User: The target is a GerMN domain-containing protein from Kutzneria albida DSM 43870: MAEPIPCEQTREVTVEVGVYDPVRGLARTWPQDYSLSFDVTPHGDVVIRGDKAGLRGLATQLLALAESDVPPRFHFRIDDFMLELDRGSMPVRIEQRD
The starting binder is an antibody Fv: VH: QVQLQQSGPELVRPGVSVKISCKGSGYLFKFFYIHWVKQSHAESLEWIGVIFPNLGLTNYNQKFKDKATMTVDISSSTAYLELARLTSEDSAIYYCARWELLVYAMDYWGQGTLVTVSS VL: DIVMTQTPKFLLVSAGDKVTITCKASQSVTDELTWYQQKPGQSPKLLIYYADSRYAGVPDRFTGSGYGTDFTFTISTVQAEDLAVYFCQQNSNAPLTFGGGTKVEIK

The predicted pose of the binder on its target:
Amino acid sequence: MAEPIPCEQTREVTVEVGVYDPVRGLARTWPQDYSLSFDVTPHGDVVIRGDKAGLRGLATQLLALAESDVPPRFHFRIDDFMLELDRGSMPVRIEQRD
Amino acid sequence: QVQLQQSGPELVRPGVSVKISCKGSGYLFKFFYIHWVKQSHAESLEWIGVIFPNLGLTNYNQKFKDKATMTVDISSSTAYLELARLTSEDSAIYYCARWELLVYAMDYWGQGTLVTVSS
Amino acid sequence: DIVMTQTPKFLLVSAGDKVTITCKASQSVTDELTWYQQKPGQSPKLLIYYADSRYAGVPDRFTGSGYGTDFTFTISTVQAEDLAVYFCQQNSNAPLTFGGGTKVEIK
Repeated sequence: MAEPIPCEQTREVTVEVGVYDPVRGLARTWPQDYSLSFDVTPHGDVVIRGDKAGLRGLATQLLALAESDVPPRFHFRIDDFMLELDRGSMPVRIEQRD
Repeated sequence: QVQLQQSGPELVRPGVSVKISCKGSGYLFKFFYIHWVKQSHAESLEWIGVIFPNLGLTNYNQKFKDKATMTVDISSSTAYLELARLTSEDSAIYYCARWELLVYAMDYWGQGTLVTVSS
Repeated sequence: DIVMTQTPKFLLVSAGDKVTITCKASQSVTDELTWYQQKPGQSPKLLIYYADSRYAGVPDRFTGSGYGTDFTFTISTVQAEDLAVYFCQQNSNAPLTFGGGTKVEIK
């Protein structure tokens, strides 16, 4: 007998994201203490590692881009030299299309 | 209107320290990176480093690691650059600049602070 | 550090001329290349980001192109107000580095 996926197996999560404005920009909001890194395996797989705060922080950046009325082809980069990723992490470029 | 207002010019003797301020207004100061840039000559721009006010985290150009200290006061929306043990080679215009993540560049710059180290 | 070699160092041109400035990186910066304009007595202003994208309010006569190590900045029809020093800057790797600048003067 297959186990159904009931509606109570989901939850609503609320996050605050910056509102994009062409003059004021898009505010970048990260939690105070987190770990987040991106690596590429020898097989070419992307591995995203983070604690819960880091994973929520990444989700916040993705939602900020998705919820903003930014021009197509706008993108932003997350990297370790701006201290948003753990030392040694691969940089990440996130693009919104259409 | 986004504005970065820097403190006025400094004329100092060798060996002392100076602290330059950069007050941001017209945007959410806490959530935007601030870069500091040195201009020694009209054709010479050097990146000093970056600070993220929200996290208080810094990344310095190794060249300036023992010269410069970047701090912020979020309550006053002000970034600071302290330059230690000044020599004539530290004479320059120092800029603060806001980093905009979508263009990945410095989109608004302060007016610059002239530091003159006289012997 | 990534070295940005910008040429020429100086241009003296007439209004209406085409200006071409090149910037070469010592290693690939992909499209993470920015062009700034600094008019006399002013702070730098952002013109071109991501190698070829015009910042808001920048006139159509300013264009950028390139990818990897070789980049070109062009003013199609130079105007008197374009008298400035122009800088390229890479933001692919820390430390962020600037080209040596190109001073453009108008006869």
What site does it cover?

Reply: Mostly loops: the target's V23 to Q32 stretch and a hydrophobic patch at F81, M82 and L83, along with F74 and the strand from H75 to R77. All structures and binding effects here are computed predictions, not experimental measurements. Numbering is sequential along each chain. Binder residues carry VH or VL, and unlabelled residues are the target's. The template is the best design so far.

User: Does VH F31→Q + VH L55→V + VL L96→M strengthen the binder's hold?

Reply: No, predicted binding gets far weaker. In the template, VH F31 lies along A27, R28 and T29, VH L55 meets Q32, and VL L96 meets F81. The mutant cannot be placed reliably, so its contacts are unknown.

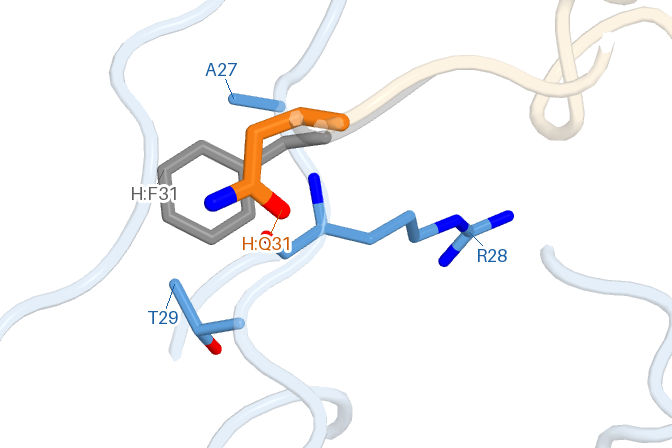
VH F31→Q beside A27, R28 and T29, with the old side chain gray, the new one orange and target residues blue. In every panel, a dashed line is a polar contact in that particular model; only those that persist from model to model count as bonds in the text.

User: Does VL Y49→D + VL Y50→V + VL N91→V compromise binding relative to the template?

Reply: Yes, it is predicted to. VL D49 loses the tyrosine's contact with F74, and VL V50 touches H75 without the former hydrogen bonds. VL position 91 only grazes F81 either way. Aromatic rings probably suit F74 and H75 better than short side chains do.

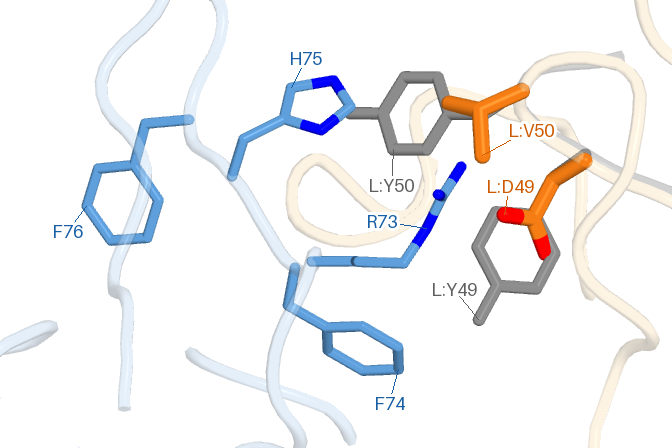
VL Y50→V and VL Y49→D near F74 and H75.

User: Say what VH L55→F + VH L102→N + VL S92→K does to the interaction.

Reply: It greatly loosens the modelled interaction, leaving no trustworthy structure. In the template, VH L102 nestles among Y20, L26, V70, F74 and F76. Polar asparagine plausibly suits that hydrophobic pocket poorly, though the replacements facing Q32 and R77 may contribute.

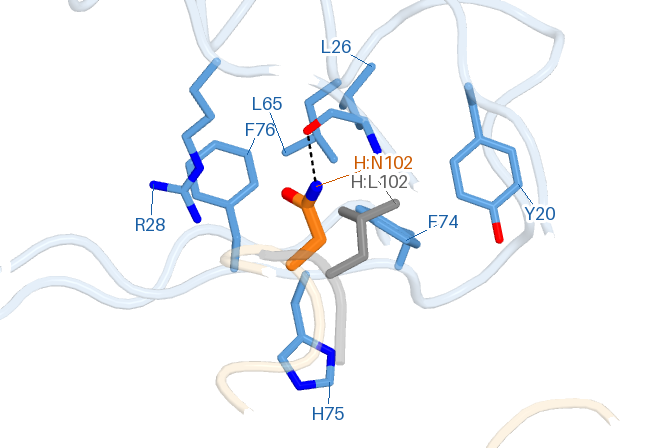
VH L102→N among Y20, L26, F74 and F76.

User: Is VH L55→R + VH W99→F + VL E32→Y a gain-of-affinity combination?

Reply: Yes, predicted affinity improves, and this mutant becomes the template. Where leucine touched Q32, the longer VH R55 lies against Y34 and hydrogen-bonds to its side chain and the backbones of Y34 and L83. VH F99 keeps the M82 contact, and VL Y32 rests against R77 in place of a salt bridge. The arginine's bonds may outweigh losing that bridge and VH N54's bond to Q32, but its effect is not isolated.

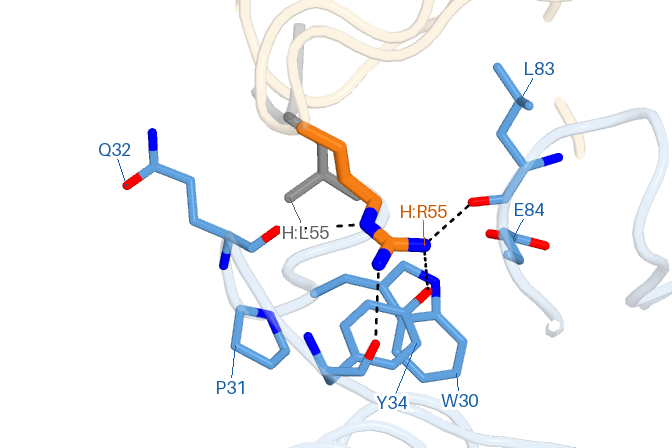
VH L55→R near Q32, Y34 and L83.

User: Does VH L28→T + VH E100→S + VL S92→N strengthen the hold?

Reply: No, computed binding gets much weaker. VL N92 adds a hydrogen bond to R77, but VH S100 gives up G25 and L26, and VH T28 loses a faint touch on A27. VH F31 also loses its backbone bond to R28, suggesting a slacker grip on that loop.

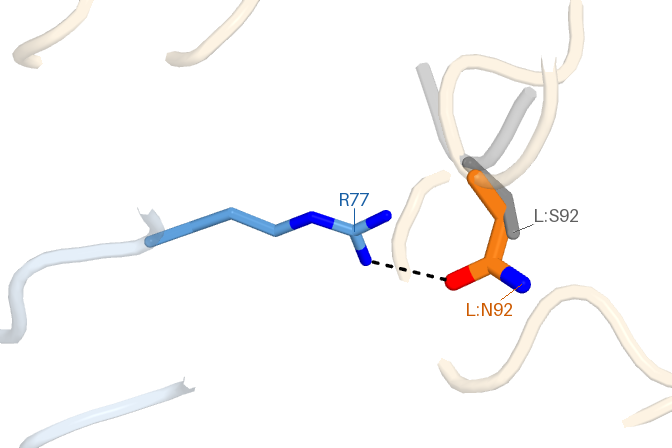
VL S92→N beside R77.

User: Does VH F31→Y + VH E100→Y + VL S92→P compromise binding?

Reply: Yes, severely, in the prediction. Both tyrosines keep their predecessors' neighbours, but VH Y31 lacks the backbone bond to R28. VL P92 loses the backbone bond to R77, perhaps because proline constrains the loop.

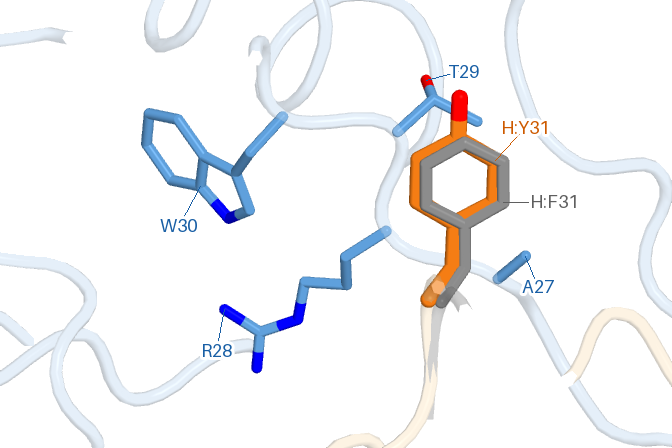
VH F31→Y beside A27, R28 and T29.

User: What does VH N59→Q + VL Y49→V + VL A94→F do to the interaction?

Reply: It loosens the predicted interaction. VH Q59 trades a hydrogen bond to the F81 backbone for one to R87 and contact with L83. VL V49 and VL F94 still meet F74 and F81, respectively. Other contacts shift both ways, so no clear cause emerges.

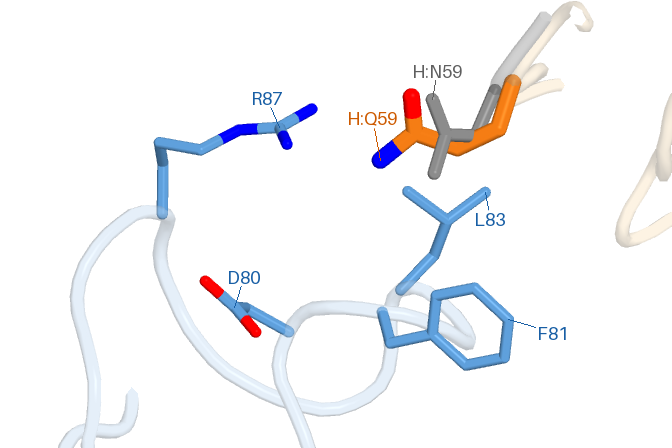
VH N59→Q near F81, L83 and R87.

User: Is VH Y33→L + VH N54→Y + VH E100→D a gain in affinity?

Reply: Yes, modelled affinity improves, making this the new template. VH Y54 exchanges a bond to the W30 backbone for packing against P31 and Q32, and its own backbone bonds to Q32. VH L33 keeps M82 but loses E84 and the tyrosine's hydrogen bonds. The shorter VH D100 only skims G25 and L26, while neighbouring VH L101 gains a backbone bond to R28. The new contacts seem to repay those lost.

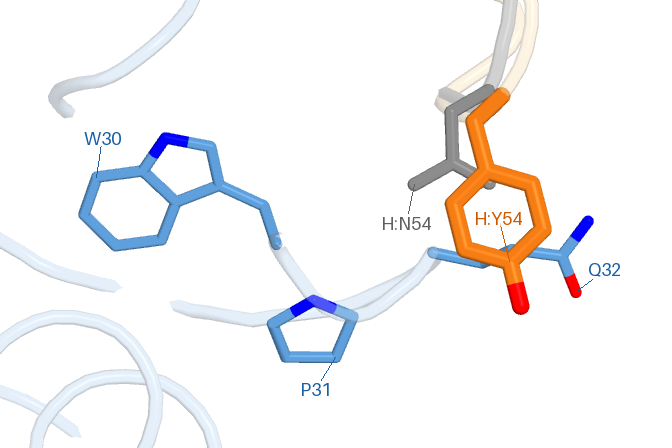
VH N54→Y beside W30, P31 and Q32.

User: Does VH Y27→K + VL D31→N + VL S92→P strengthen binding?

Reply: No, it is expected to be far weaker. Neutral VL N31 cannot keep the salt bridge to R93, VL P92 again drops the bond to R77, and VH K27 loses a light touch on R24. Losing those polar links to the target's strands may be the main cost.

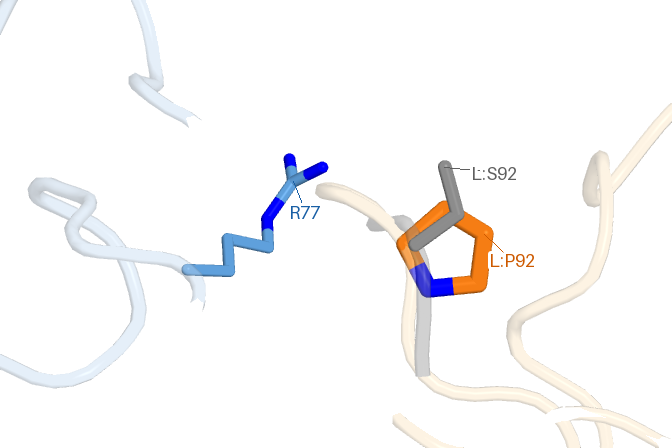
VL S92→P beside R77.

User: Does VH L28→K + VH R55→W + VH L101→I compromise binding?

Reply: Yes, predicted binding suffers greatly, and the mutant's placement is uncertain. In the template, VH L28 meets A27, VH R55 bonds to Y34 and L83, and VH L101 meets R28 and E84. Tryptophan probably cannot reproduce arginine's hydrogen bonding, but any of the replacements could be responsible.

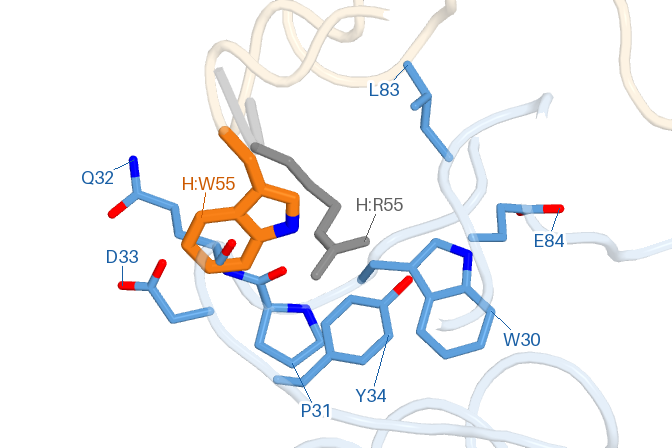
VH R55→W near Y34 and L83, with the mutant laid onto the template's pose.

User: Say what VH F31→I + VH F32→Y + VL L96→F does to the interaction.

Reply: It loosens the computed interaction sharply. The template's phenylalanines together cover G25 through T29, whereas VH I31 makes no lasting contact and VH Y32 merely brushes R24. VL F96 adds F81 to its M82 contact, apparently too little compensation.

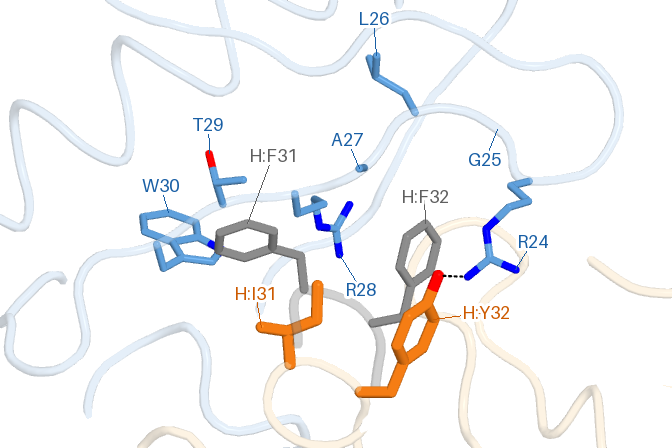
VH F32→Y and VH F31→I along R24 to W30.

User: Does VH Y54→N + VH R55→L + VL Y32→E bring a gain in affinity?

Reply: No, restoring these starting residues reduces predicted affinity. VH N54 regains the W30 backbone bond and VL E32 the R77 salt bridge. However, the ring against P31 is gone, and VH L55 touches Q32 and Y34 without hydrogen bonding. This supports the template's three residues as a group.

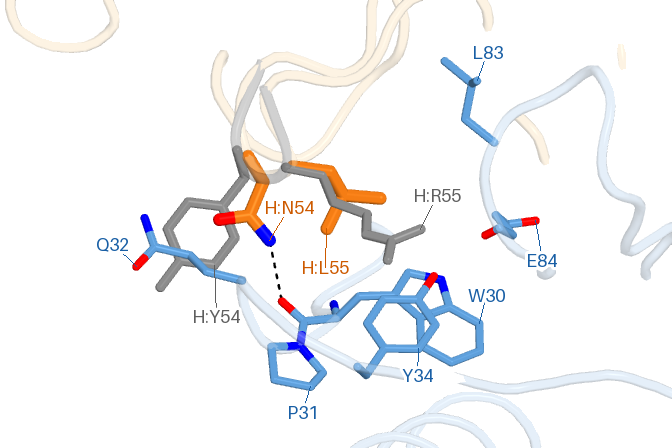
VH R55→L and VH Y54→N near W30, P31, Q32 and Y34.

User: Does VH Y54→K + VH L101→H + VL A94→D strengthen the hold?

Reply: No, modelled binding stays roughly where it was, and the template stands. VH K54 still lies against P31 and Q32, VH H101 against R28, and VL D94 against F81. The backbone bonds to Q32 and R28 and the E84 contact disappear, so the retained packing may be enough.

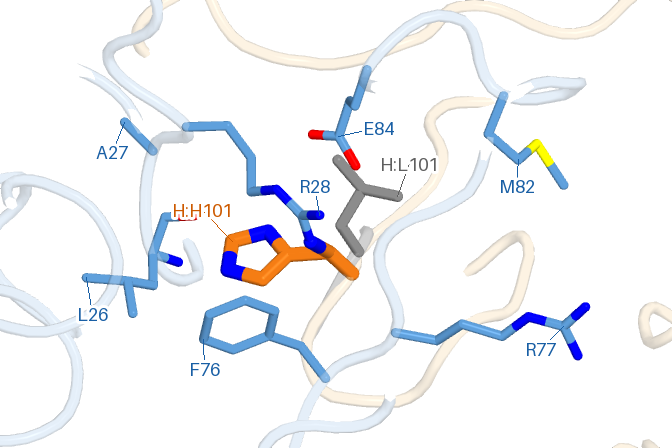
VH L101→H near R28 and E84.

User: Does VH L57→Y + VH Y104→Q + VL Y32→Q compromise binding?

Reply: Yes, the predicted loss is large. VH Q104 keeps R77 and bonds to its backbone, but loses M82 and the hydrogen bond to D79. VH Y57 still meets L83, and VL Q32 still meets R77. Removing both rings around R77 may matter, since aromatic faces suit arginine's flat, charged end.

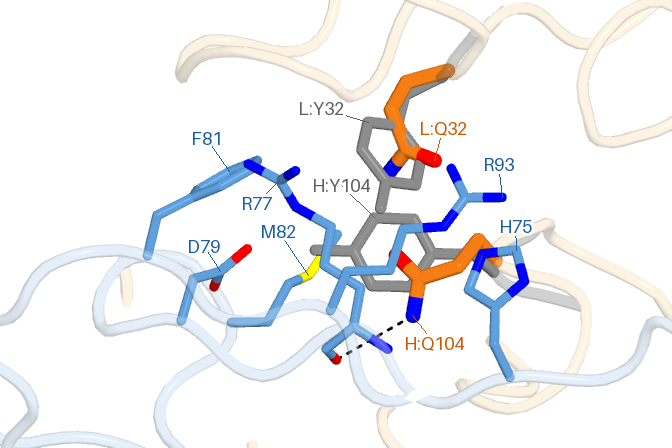
VH Y104→Q and VL Y32→Q around R77, D79 and M82.

User: What does VH F32→L + VH V103→I + VL Y49→A do to the interaction?

Reply: It is expected to loosen it greatly. None of the new side chains stays in contact with the target. VH L32 leaves G25, L26 and A27, while F74 loses VL Y49 and the faint touch of VH V103. Leucine and alanine probably lack the reach of the rings they replace.

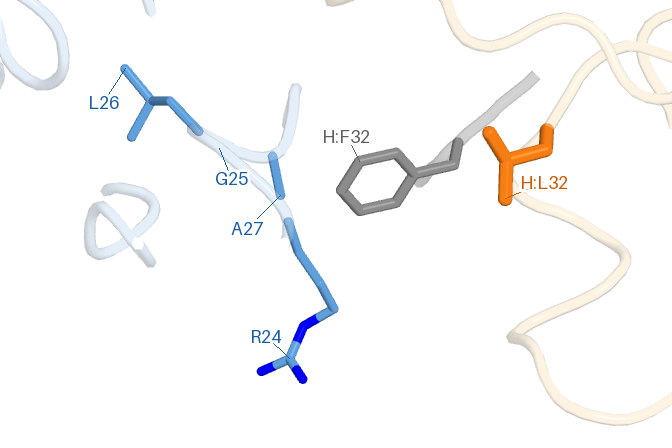
VH F32→L beside G25, L26 and A27.

User: Is VH R55→L + VH Y104→F + VL Y49→L a gain-of-affinity combination?

Reply: No, computed affinity falls steeply. VH L55 still touches Y34, VH F104 touches R77 and M82, and VL L49 touches F74. Missing are the arginine's hydrogen bonds and the tyrosine hydroxyl's bond to D79, which suggests that packing alone is insufficient here.

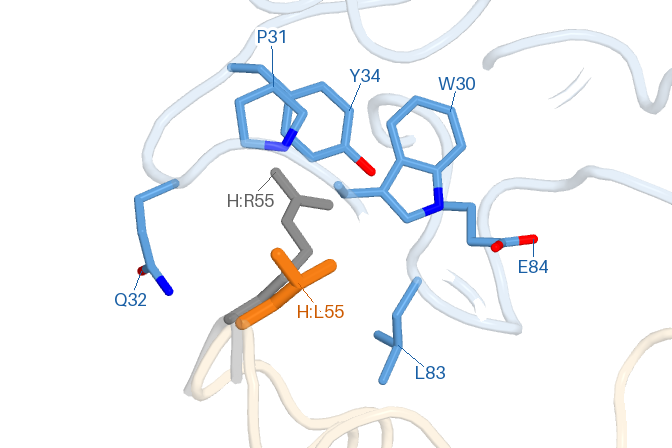
VH R55→L near Y34 and L83.

User: Which design is best overall?

Reply: The one carrying VH Y33→L + VH N54→Y + VH L55→R + VH W99→F + VH E100→D + VL E32→Y. It is predicted to bind far better than the start, with a confidently modelled interface.
Its sequence is: VH: QVQLQQSGPELVRPGVSVKISCKGSGYLFKFFLIHWVKQSHAESLEWIGVIFPYRGLTNYNQKFKDKATMTVDISSSTAYLELARLTSEDSAIYYCARFDLLVYAMDYWGQGTLVTVSS VL: DIVMTQTPKFLLVSAGDKVTITCKASQSVTDYLTWYQQKPGQSPKLLIYYADSRYAGVPDRFTGSGYGTDFTFTISTVQAEDLAVYFCQQNSNAPLTFGGGTKVEIK

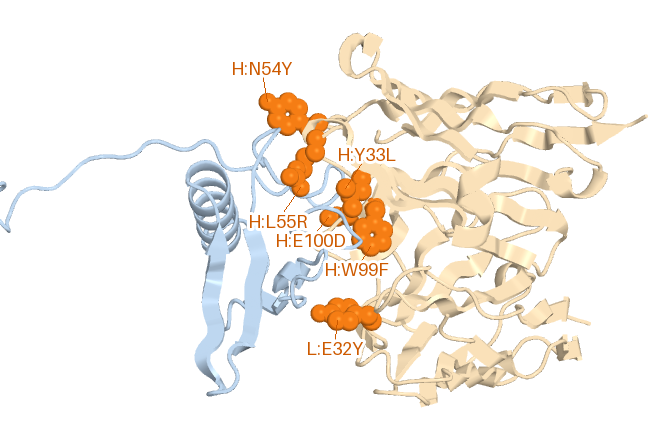
The whole final complex, with the target pale blue, the binder pale orange and side chains that differ from the start as orange spheres.

User: What does this target want from a binder?

Reply: The predictions favor aromatic and hydrophobic packing backed by well-placed hydrogen bonds. Because replacements come in groups, each position's preference is an inference.

For packing, they favor phenylalanines at VH 31 and VH 32 along G25 to T29, leucine at VH 102 in the pocket by Y20 and F76, and tyrosines at VL 49 and VL 50 against F74 and H75. VH L33, VH F99 and VL L96 give M82 nonpolar surroundings, while either tyrosine or lysine at VH 54 can cover P31 and Q32.

For polar contacts, they favor arginine at VH 55 reaching Y34 and the L83 backbone, aspartate at VL 31 opposite R93, and tyrosine at VH 104, which bonds to D79 and joins VL Y32 against R77.

They argue against shrinking the rings along G25 to T29, F74 or R77, putting a polar residue at VH 102, or exchanging VL S92 for proline, lysine or asparagine. An added contact is not expected to help if the binder also lets go of the target's G25 to T29 loop.